The surface that this antibody Fv covered on Schizosaccharomyces pombe Nse1 (non-structural maintenance of chromosomes element 1) was assembled from helices, strands and loops, and mixed charged, polar and hydrophobic side chains. All structures and shifts in binding described here came from computation, not measurement.

Target: MEKERQDGLSDKHKFILQYIMCRTAGVDNEQVRELVQEQYGETATVEDVINELNNSLHNFDFKIKRVQDQLDGRLTLHFQNLSGDPVSQMATPYPPVQIELMRKIIEWIMKCDDYQYSLTTLQIQKLSRKEMGLAPSVIESHLHTFERDGWLRQREGIWTFTNHALAELDAYLHNEYESNLYECNACREIVIAGYVCDCGYCLHVYCCKHLAHVNCINCNTPWANATVIGRW

Starting Fv: VH: QVQLQQSGPRLVRPSQTLSLTCAISGDSVSDDSVAWSWIRQSPSRGLEWLGRTYYRSKWYDDYAVSVKSRITVNPDTSRNQFTLQLNSVTPEDTALYYCARDQGIADAFLYYFDYWGQGTLVTVSS VL: QSALTQPASVSGSPGQSITISCTGTSSDVGGYNFVSWYQQHPDKAPKVLLYEVSNRPSGVSSRFSGSKSGNTASLTISGLQAEDQADYHCSSYTTSSTYVFGGGTKLTVL

Backbone model:
């Protein structure tokens, strides 16, 4: 057996940790499973290795979180810093204006009308000009940077949080935007792509499909008639 | 490598509170990918799930309807354990009590118990 | 009374296949695919055999298989062996965010 170090982590555990840390936008659970099996044998599980890493990491206010994609259920692993101000830590390499823009984009996404939890490029440009005086071309440059760094994603000019951003911002969103949040009744994670019934029962898109019910279990209204959360 | 070690009294008088502890090694009670359950077993009722506690940005509890008015499951992060408190016990609460790790929120919707404690036989009698 | 119905006992000879049923309702077995099965030898804690109706955790023999039709889930043990003599329990997650268990089935290997 490989000798354990004083910090409770073997060299193989540290290799897995480094692999995850170097992929700041998250890493596919299956890629880590293959790596774990290469390092520890085919009977080893990602769950056990991640649990052991997290036992060591918790003393330093770090952890590795498994995140389920809200649409297709794909699992990714994300290294998180649980201490301090998450927005400042997300934006540590950025100039102050980009940090402030990120804070504003978070606010604008969370306070969207009509359950959208997303903004068009034009909406961001208008809001940033109104509230920050920034030119449209400057906004496009900053959005590209945020997309490259794995904080925001877009489809056809509609911008929202990545799974990585949701994981990093989880505590911040609960603290600052509690009245604007929906949480999935199946898994208790924040919903930005899902359904909410008139009765308030809420599910991610994937959780709704996986539960195999066509109607809300709380009020029996068809999910096909529920209010859609997000633009997906 | 996960181990659950139970402790607590084996004899409890009617109307008192049953209190059991489950110490966790190889995982954290605040691991947000799992939940921590109590299950009991008796010859007349078989296995019976009682309740669970788990962390998802905050602490949640779910309890079986049959015991909901009497049960509390508490985490203790400083000692890495969780406890069962069952109030106002009667002889019908005599059972073999297990703690178990609950995969109900890990990997979305697995809903099974992968690690179990050794069991504690609790007798409720005068 | 258990929420899920299992036969109290089943028996089989070595090499045979046997099936244990677990019948619930549309609020558990029928409504979800969250059925799990446990093997329990005397004086030991239960050990999971199957989850999500038919998935085997690592280390569980392929002789154990599962299926579901309507409100009834089934555990099938093929190639019955002496060490399979044990109690078998089914479990399901429910629409009320709880778990329910069957009453258990004692398997005797003749």
């Amino acid at each position: 057996m490989e000798k354990e170090r004083q910090d409770g982590l073997s060299d193989k555990h540290k290799f897995i940790l480094q692999y995850i840390m170097c992929r700041t936008a998250g890493v596919d659970n299956e890629q880590v499973r293959e790596l774990v099996q290469e390092q520890y044998g085919e009977t080893a599980t990602v769950e056990d290795v991640i649990n052991e890493l997290n036992n060591s990491l918790h003393n330093f206010d770090f952890k590795i979180k498994r995140v389920q994609d809200q649409l297709d259920g794909r699992l990714t692993l994300h290294f998180q810093n649980l201490s301090g101000d998450p927005v400042s830590q997300m934006a540590t390499p950025y100039p102050p204006v980009q940090i402030e823009l990120m804070r504003k984009i978070i606010e604008w996404i969370m306070k969207c009308d009509d359950y959208q939890y997303s903004l068009t490029t034009l909406q961001i440009q208008k809001l940033s000009r109104k509230e920050m005086g920034l030119a449209p071309s400057v906004i496009e440059s900053h959005l590209h940077t945020f997309e490259r760094d794995g904080w925001l994603r877009q489809r056809e000019g509609i911008w929202t949080f990545t799974n990585h951003a949701l994981a990093e911002l989880d505590a911040y969103l609960h603290n600052e935007y509690e009245s604007n949040l929906y949480e999935c009744n199946a898994c208790r994670e924040i919903v930005i792509a899902g359904y909410v019934c008139d009765c308030g029962y809420c599910l991610h898109v994937y959780c709704c499909k996986h539960l195999a019910h066509v109607n809300c279990i709380n009020c029996n209204t068809p999910w096909a008639n529920a209010t859609v959360i997000g633009r997906w | 490598q996960v181990q659950l070690q139970q402790s607590g009294p084996r004899l409890v008088r009617p109307s008192q509170t049953l209190s059991l502890t489950c110490a966790i090694s190889g995982d954290s009670v605040s691991d947000d990918s799992v939940a921590w359950s109590w299950i009991r077993q008796s010859p007349s009722r078989g296995l019976e799930w009682l309740g669970r506690t788990y962390y998802r940005s905050k602490w949640y509890d779910d309890y079986a309807v049959s015991v909901k008015s009497r049960i509390t499951v508490n985490p203790d992060t400083s000692r890495n354990q969780f406890t069962l408190q069952l109030n106002s016990v009667t002889p019908e609460d005599t059972a073999l009590y297990y703690c178990a790790r609950d995969q109900g929120i890990a990997d979305a919707f697995l809903y099974y118990f992968d690690y179990w404690g050794q069991g504690t036989l609790v007798t409720v009698s005068s | 009374q258990s929420a899920l119905t299992q036969p109290a006992s089943v028996s089989g000879s070595p090499g045979q296949s046997i099936t244990i049923s677990c019948t619930g309702t549309s609020s558990d077995v029928g409504g979800y695919n969250f059925v799990s099965w446990y093997q329990q030898h005397p004086d030991k804690a239960p050990k999971v055999l199957l989850y999500e109706v038919s998935n085997r955790p690592s280390g569980v023999s392929s002789r154990f298989s599962g299926s579901k039709s309507g409100n009834t889930a089934s555990l099938t043990i093929s190639g019955l062996q002496a060490e399979d003599q044990a109690d078998y329990h089914c479990s399901s997650y429910t629409t009320s965010s709880t778990y329910v268990f069957g009453g258990g089935t004692k398997l005797t290997v003749l």

Each chain is numbered sequentially. Binder residues are marked heavy or light, and unmarked residues belong to the target. Each variant was made from the baseline, the best design up to that point.

## Variant 1: heavy 31 and 107

Heavy D31Y/D107A removed negative charges from CDR-H1 and CDR-H3 of the starting Fv, which could not be placed reliably on the target. Our calculations indicated that the pair was neutral toward complex formation. Placement stayed uncertain, but the variant was carried forward as the baseline.

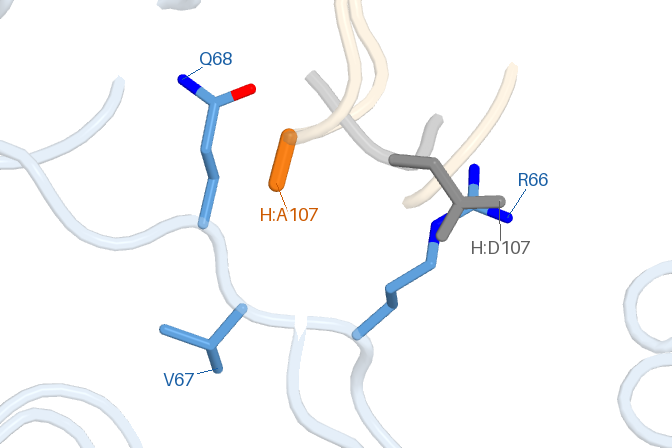
Heavy D107A near R66, V67 and Q68, with the old binder laid onto the new pose, the old side chain gray, the new one orange and target residues blue. These views use one predicted model apiece and draw its polar contacts as dashes; some don't hold up in repeat predictions, and the text doesn't count them.

## Variant 2: heavy 31, 57 and 106

Heavy Y31D/S57Y/A106P altered all three heavy-chain CDRs, at positions with no assignable contacts. The changes were predicted to leave the binder about as weak as the baseline. No dependable binding geometry emerged, and they were dropped.

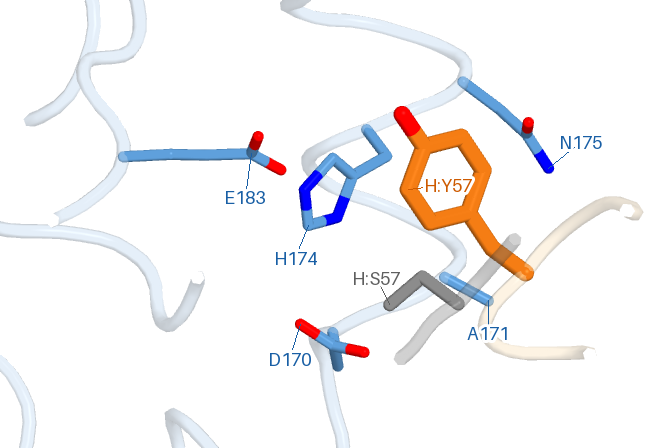
Heavy S57Y with D170, H174 and E183.

## Variant 3: heavy 109 and light 96

Heavy F109Y/light S96M added a hydroxyl to CDR-H3 and a thioether to CDR-L3, again where contacts were unknown. Against the target, the variant performed on par with the baseline in the predictions. Its position remained unresolved, and it was set aside.

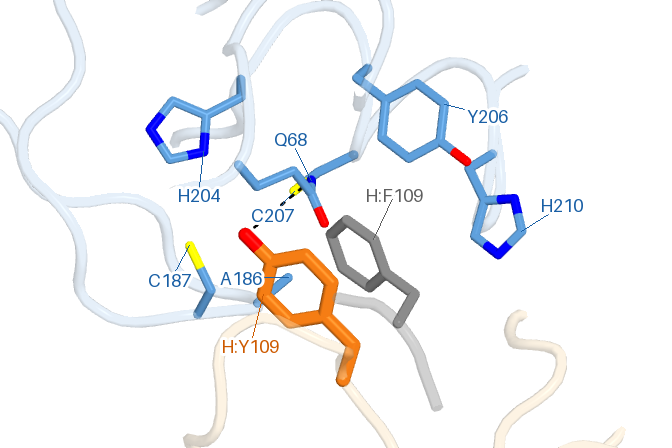
Heavy F109Y with Q68, Y206, C207 and H210.

## Variant 4: heavy 31 and 57

Heavy Y31D/S57Y repeated variant 2 without the proline, on the same unplaced baseline. Our calculations indicated that the pair strongly favored complex formation, and this became the baseline.

The Fv now took a defined position, with heavy Y57 against H174 and heavy D31 lacking a lasting partner. Aromatic packing on histidine may have helped, although neither change was tested alone. Comparison with variant 2 showed that heavy A106P cancelled the benefit, perhaps by restricting the CDR-H3 backbone.

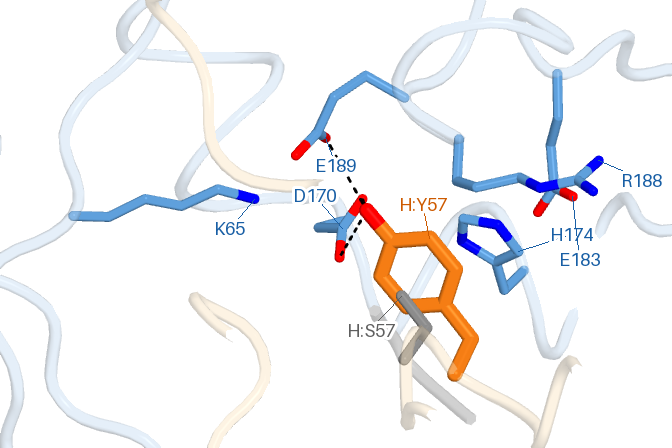
Heavy S57Y with D170, H174 and R188.

## Variant 5: heavy 57, light 33 and 97

Heavy Y57S/light N33D/light S97D removed the ring lying on H174 and added two acids. Light N33 had made no stable contact, and light S97 had grazed I217. The changes were predicted to render the binder less potent at binding and were discarded.

Heavy S57 still met H174 and hydrogen-bonded to it and D170, while heavy D32 gained a salt bridge to K65. Light D33 stayed unengaged, and light D97 only brushed Y201 and I217. The polar bonds may have been a poor exchange for the ring, or the acids may have carried their own cost.

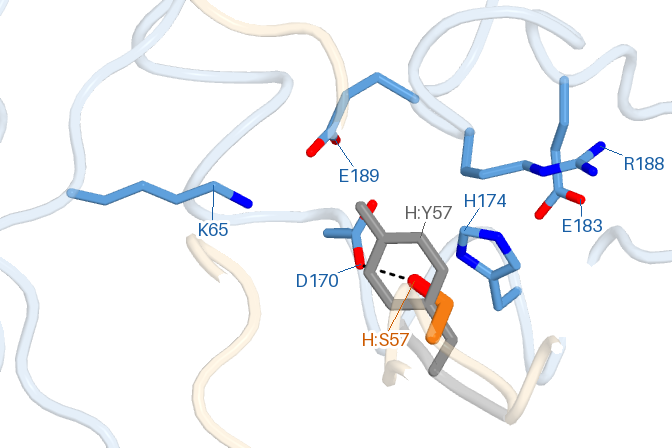
Heavy Y57S with K65, D170 and H174.

## Variant 6: heavy 57 and 106

Heavy Y57R/A106D put charges in place of the tyrosine on H174 and an alanine with no regular partner. Against the target, the modelled variant performed worse than the baseline, which was retained.

Heavy R57 lay on H174, formed salt bridges with D170 and E189 and hydrogen-bonded to the R188 backbone, but it also approached the positive K65. Heavy D106 found no partner, and heavy Y60 lost its hydrogen bond to E183. Repulsion and that loss may have offset the new pairings.

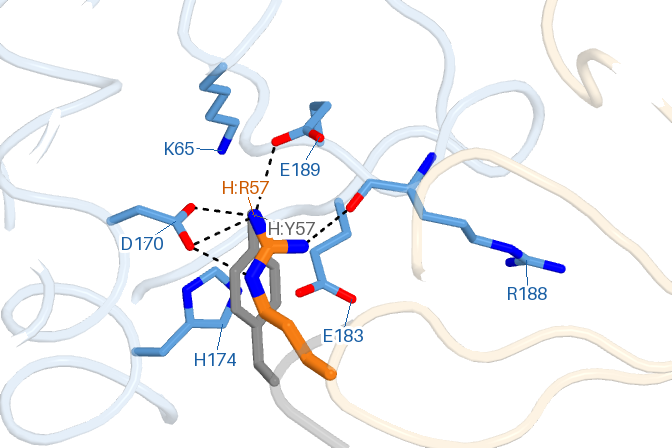
Heavy Y57R with K65, D170, H174 and E189.

## Variant 7: heavy 28, 33 and 34

Heavy S28R/S33Y/V34Y enlarged three CDR-H1 residues that had made no sustained contact. Our calculations indicated that the set strongly favored complex formation, and it became the baseline.

Heavy R28 rested on H58 and heavy Y33 on R66, while heavy Y34 only skimmed N51. Heavy D32 paired with K65, and heavy A107 settled against Q68 as the heavy A108 backbone lost its hydrogen bond there. Arginine's flat, charged end suits aromatic partners, and the longer side chains probably reached surface the small ones had missed. Their individual shares were unresolved.

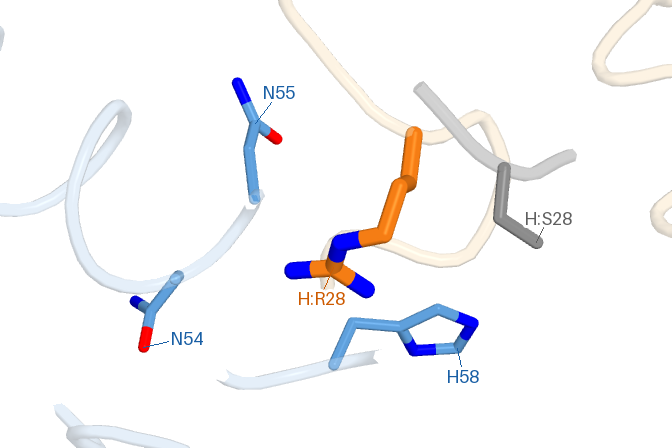
Heavy S28R with N54, N55 and H58.

## Variant 8: heavy 26 and 109, light 95

Heavy G26F/heavy F109Y/light T95Y replaced a glycine whose backbone hydrogen-bonded to N51 and N55, a ring seated on Y206, C207 and H210, and a threonine against H213. Binding was predicted to be less potent, so the baseline stood.

Heavy F26 reached M1 and R5 but lost the N51 bond. Heavy Y109 added contacts with Q68, A186 and C187, and light Y95 extended over N215, C216 and I217. Meanwhile, heavy D32 parted from K65, heavy Y54 no longer rested on R188, and heavy A107 left Q68. The added bulk may have unsettled the existing fit.

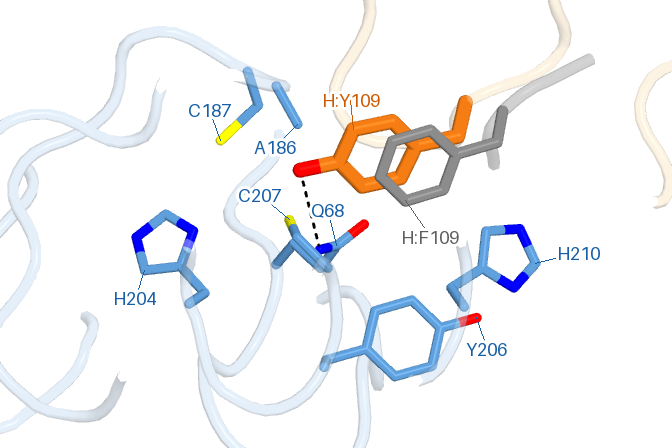
Heavy F109Y with Q68, C187, Y206 and H210.

## Variant 9: heavy 33, 57 and 106

Heavy Y33S/Y57R/A106D replaced the tyrosines on R66 and H174, along with the unengaged alanine. The variant performed worse than the baseline in the calculations and was dropped.

Heavy R57 stayed on H174 and paired with D170, and heavy D106 paired with R66. Heavy S33 lost contact, however, as did heavy D32 with K65 and heavy Y60 with E183. Charged groups must shed water to pair, so the new salt bridges may have repaid little of the loss.

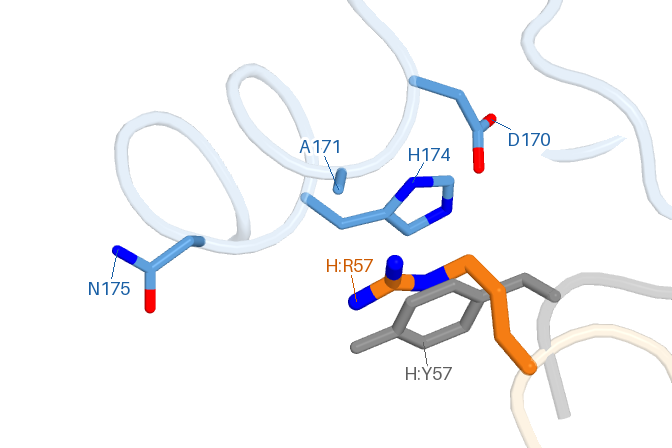
Heavy Y57R with D170, A171, H174 and N175.

## Variant 10: heavy 33, 57 and 106 again

Heavy Y33S/Y57S/A106T put small hydroxyl side chains in place of the same rings on R66 and H174 and the same free alanine. Our calculations indicated that this disfavored complex formation, and it was not kept.

Heavy S33 merely grazed R66, heavy S57 touched H174 and hydrogen-bonded to D170, and heavy T106 remained unengaged. Heavy F109 reached Q68, but heavy D32 lost K65. Reduced aromatic packing was a plausible cause.

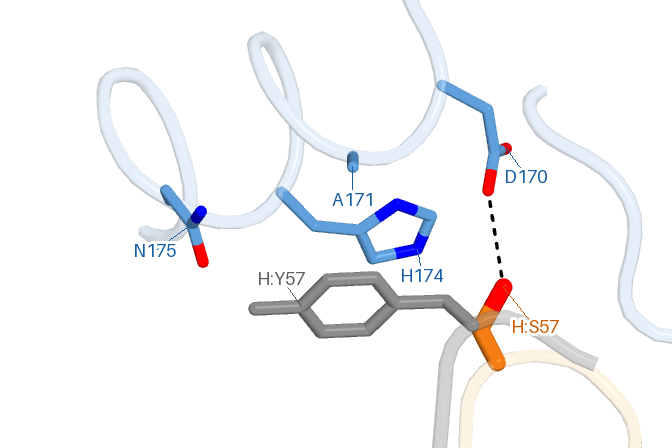
Heavy Y57S with D170, A171, H174 and N175.

## Variant 11: heavy 33, 57 and 108

Heavy Y33E/Y57R/A108S exchanged the rings on R66 and H174 for charges and altered an alanine that had brushed Q68 and H210. The changes were predicted to render the binder less potent at binding and were discarded.

Heavy E33 formed a salt bridge with R66, and heavy R57 with D170, E183 and E189, though close to K65. Heavy S108 made only glancing contacts. Heavy D27 and heavy D31 gained bonds to N51, but the heavy D32–K65 and heavy Y60–E183 links disappeared, as did heavy Y54's packing against R188. Charge pairing apparently could not replace what was displaced.

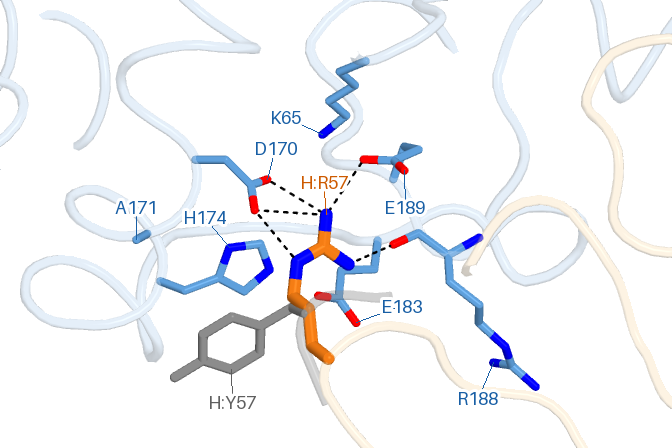
Heavy Y57R with K65, D170, E183 and E189.

## Variant 12: heavy 107

Heavy A107P changed only the CDR-H3 alanine lying against Q68. Against the target, the modelled variant performed better than the baseline and replaced it.

Heavy P107 covered both Q68 and L75, while heavy Y33 gained E47 and heavy A106 gained C187. The proline ring probably supplied nonpolar surface for the leucine and may have steadied the loop. Its effect depended on position, since proline at heavy 106 had been harmful in an earlier background.

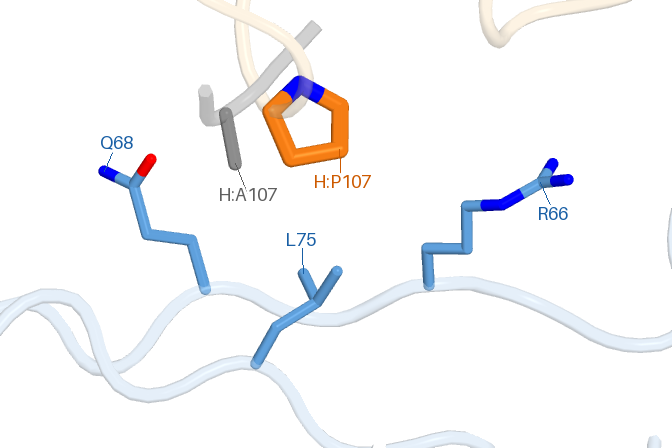
Heavy A107P with R66, Q68 and L75.

## Variant 13: heavy 28 and 54, light 95

Heavy R28Y/heavy Y54E/light T95I replaced an arginine engaging N54, N55 and H58, a tyrosine packed and hydrogen-bonded against R188, and a threonine now just reaching I217. Our calculations indicated that the set disfavored complex formation, so the baseline stood.

Heavy Y28 lay on N55 and H58 without the arginine's hydrogen bond to N55. Heavy E54 and heavy D62 formed salt bridges with R188, light I95 met H213, and heavy Y57 gained A171 and N175. At L211, however, heavy Y111 lost its packing and light Y32 its hydrogen bond. These losses, with that of the ring on R188, may have outweighed the gains.

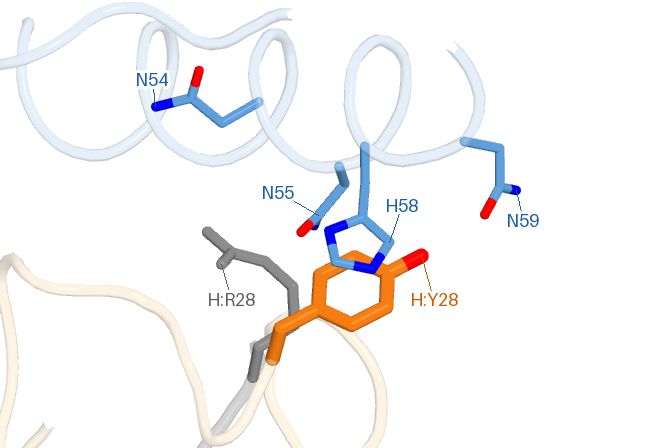
Heavy R28Y with N54, N55, H58 and N59.

## Variant 14: heavy 33, 57 and 107

Heavy Y33S/Y57R/P107A removed the rings resting on E47 and R66, on H174, and on Q68 and L75. The resulting binder was expected to bind less potently than the baseline and was not kept.

Heavy S33 disengaged, heavy A107 scarcely reached Q68, and heavy R57 again paired with D170, E183 and E189 near K65. Hydrogen bonds to N55 and E183 from heavy R28 and heavy Y60 were lost, along with heavy Y54's packing on R188. Diminished packing probably contributed, although no single change could be blamed.

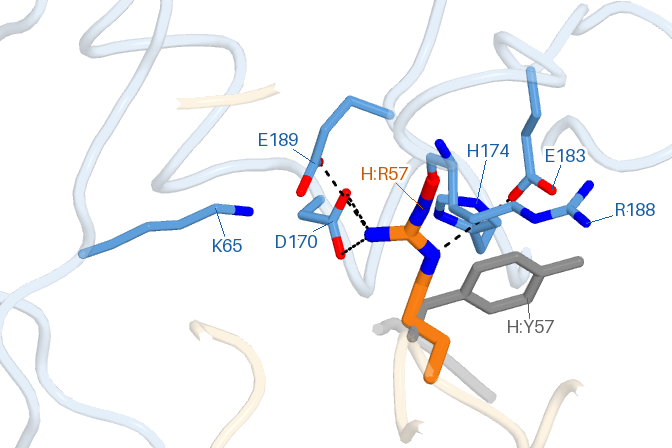
Heavy Y57R with K65, D170, H174 and E183.

## What the surface favored

The best design was variant 12, predicted to bind far better than the start. It carried heavy S28R/S33Y/V34Y/S57Y/D107P and an unchanged light chain.

Final Fv: VH: QVQLQQSGPRLVRPSQTLSLTCAISGDRVSDDYYAWSWIRQSPSRGLEWLGRTYYRYKWYDDYAVSVKSRITVNPDTSRNQFTLQLNSVTPEDTALYYCARDQGIAPAFLYYFDYWGQGTLVTVSS VL: QSALTQPASVSGSPGQSITISCTGTSSDVGGYNFVSWYQQHPDKAPKVLLYEVSNRPSGVSSRFSGSKSGNTASLTISGLQAEDQADYHCSSYTTSSTYVFGGGTKLTVL

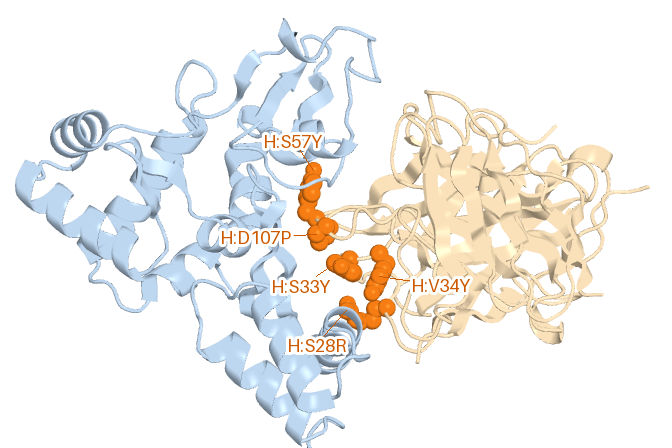
The whole final complex, with the target pale blue, the binder pale orange and side chains that differ from the start as orange spheres.

The predictions favored broad side chains laid against a largely polar surface: heavy R28 along N54, N55 and H58, heavy Y33 on E47 and R66, and heavy Y57 on H174. They also favored compact, nonpolar heavy P107 on Q68 and L75, the only one of these tested alone.

Inherited aromatics carried much of the rest, with heavy Y54 and heavy Y60 joining heavy R56 around R188, heavy F109 on Y206, C207 and H210, and heavy Y111, light Y32 and light F34 around L211. The heavy G26 backbone bonded to N51 and N55, acidic heavy D32 paired with K63, and small heavy A106 met C187.

The predictions argued against proline at heavy 106, against combinations that traded the tyrosines at heavy 33, 54 or 57 for small or charged residues, and against extra bulk that displaced established contacts. Additional salt bridges were, by themselves, no sign of stronger predicted binding.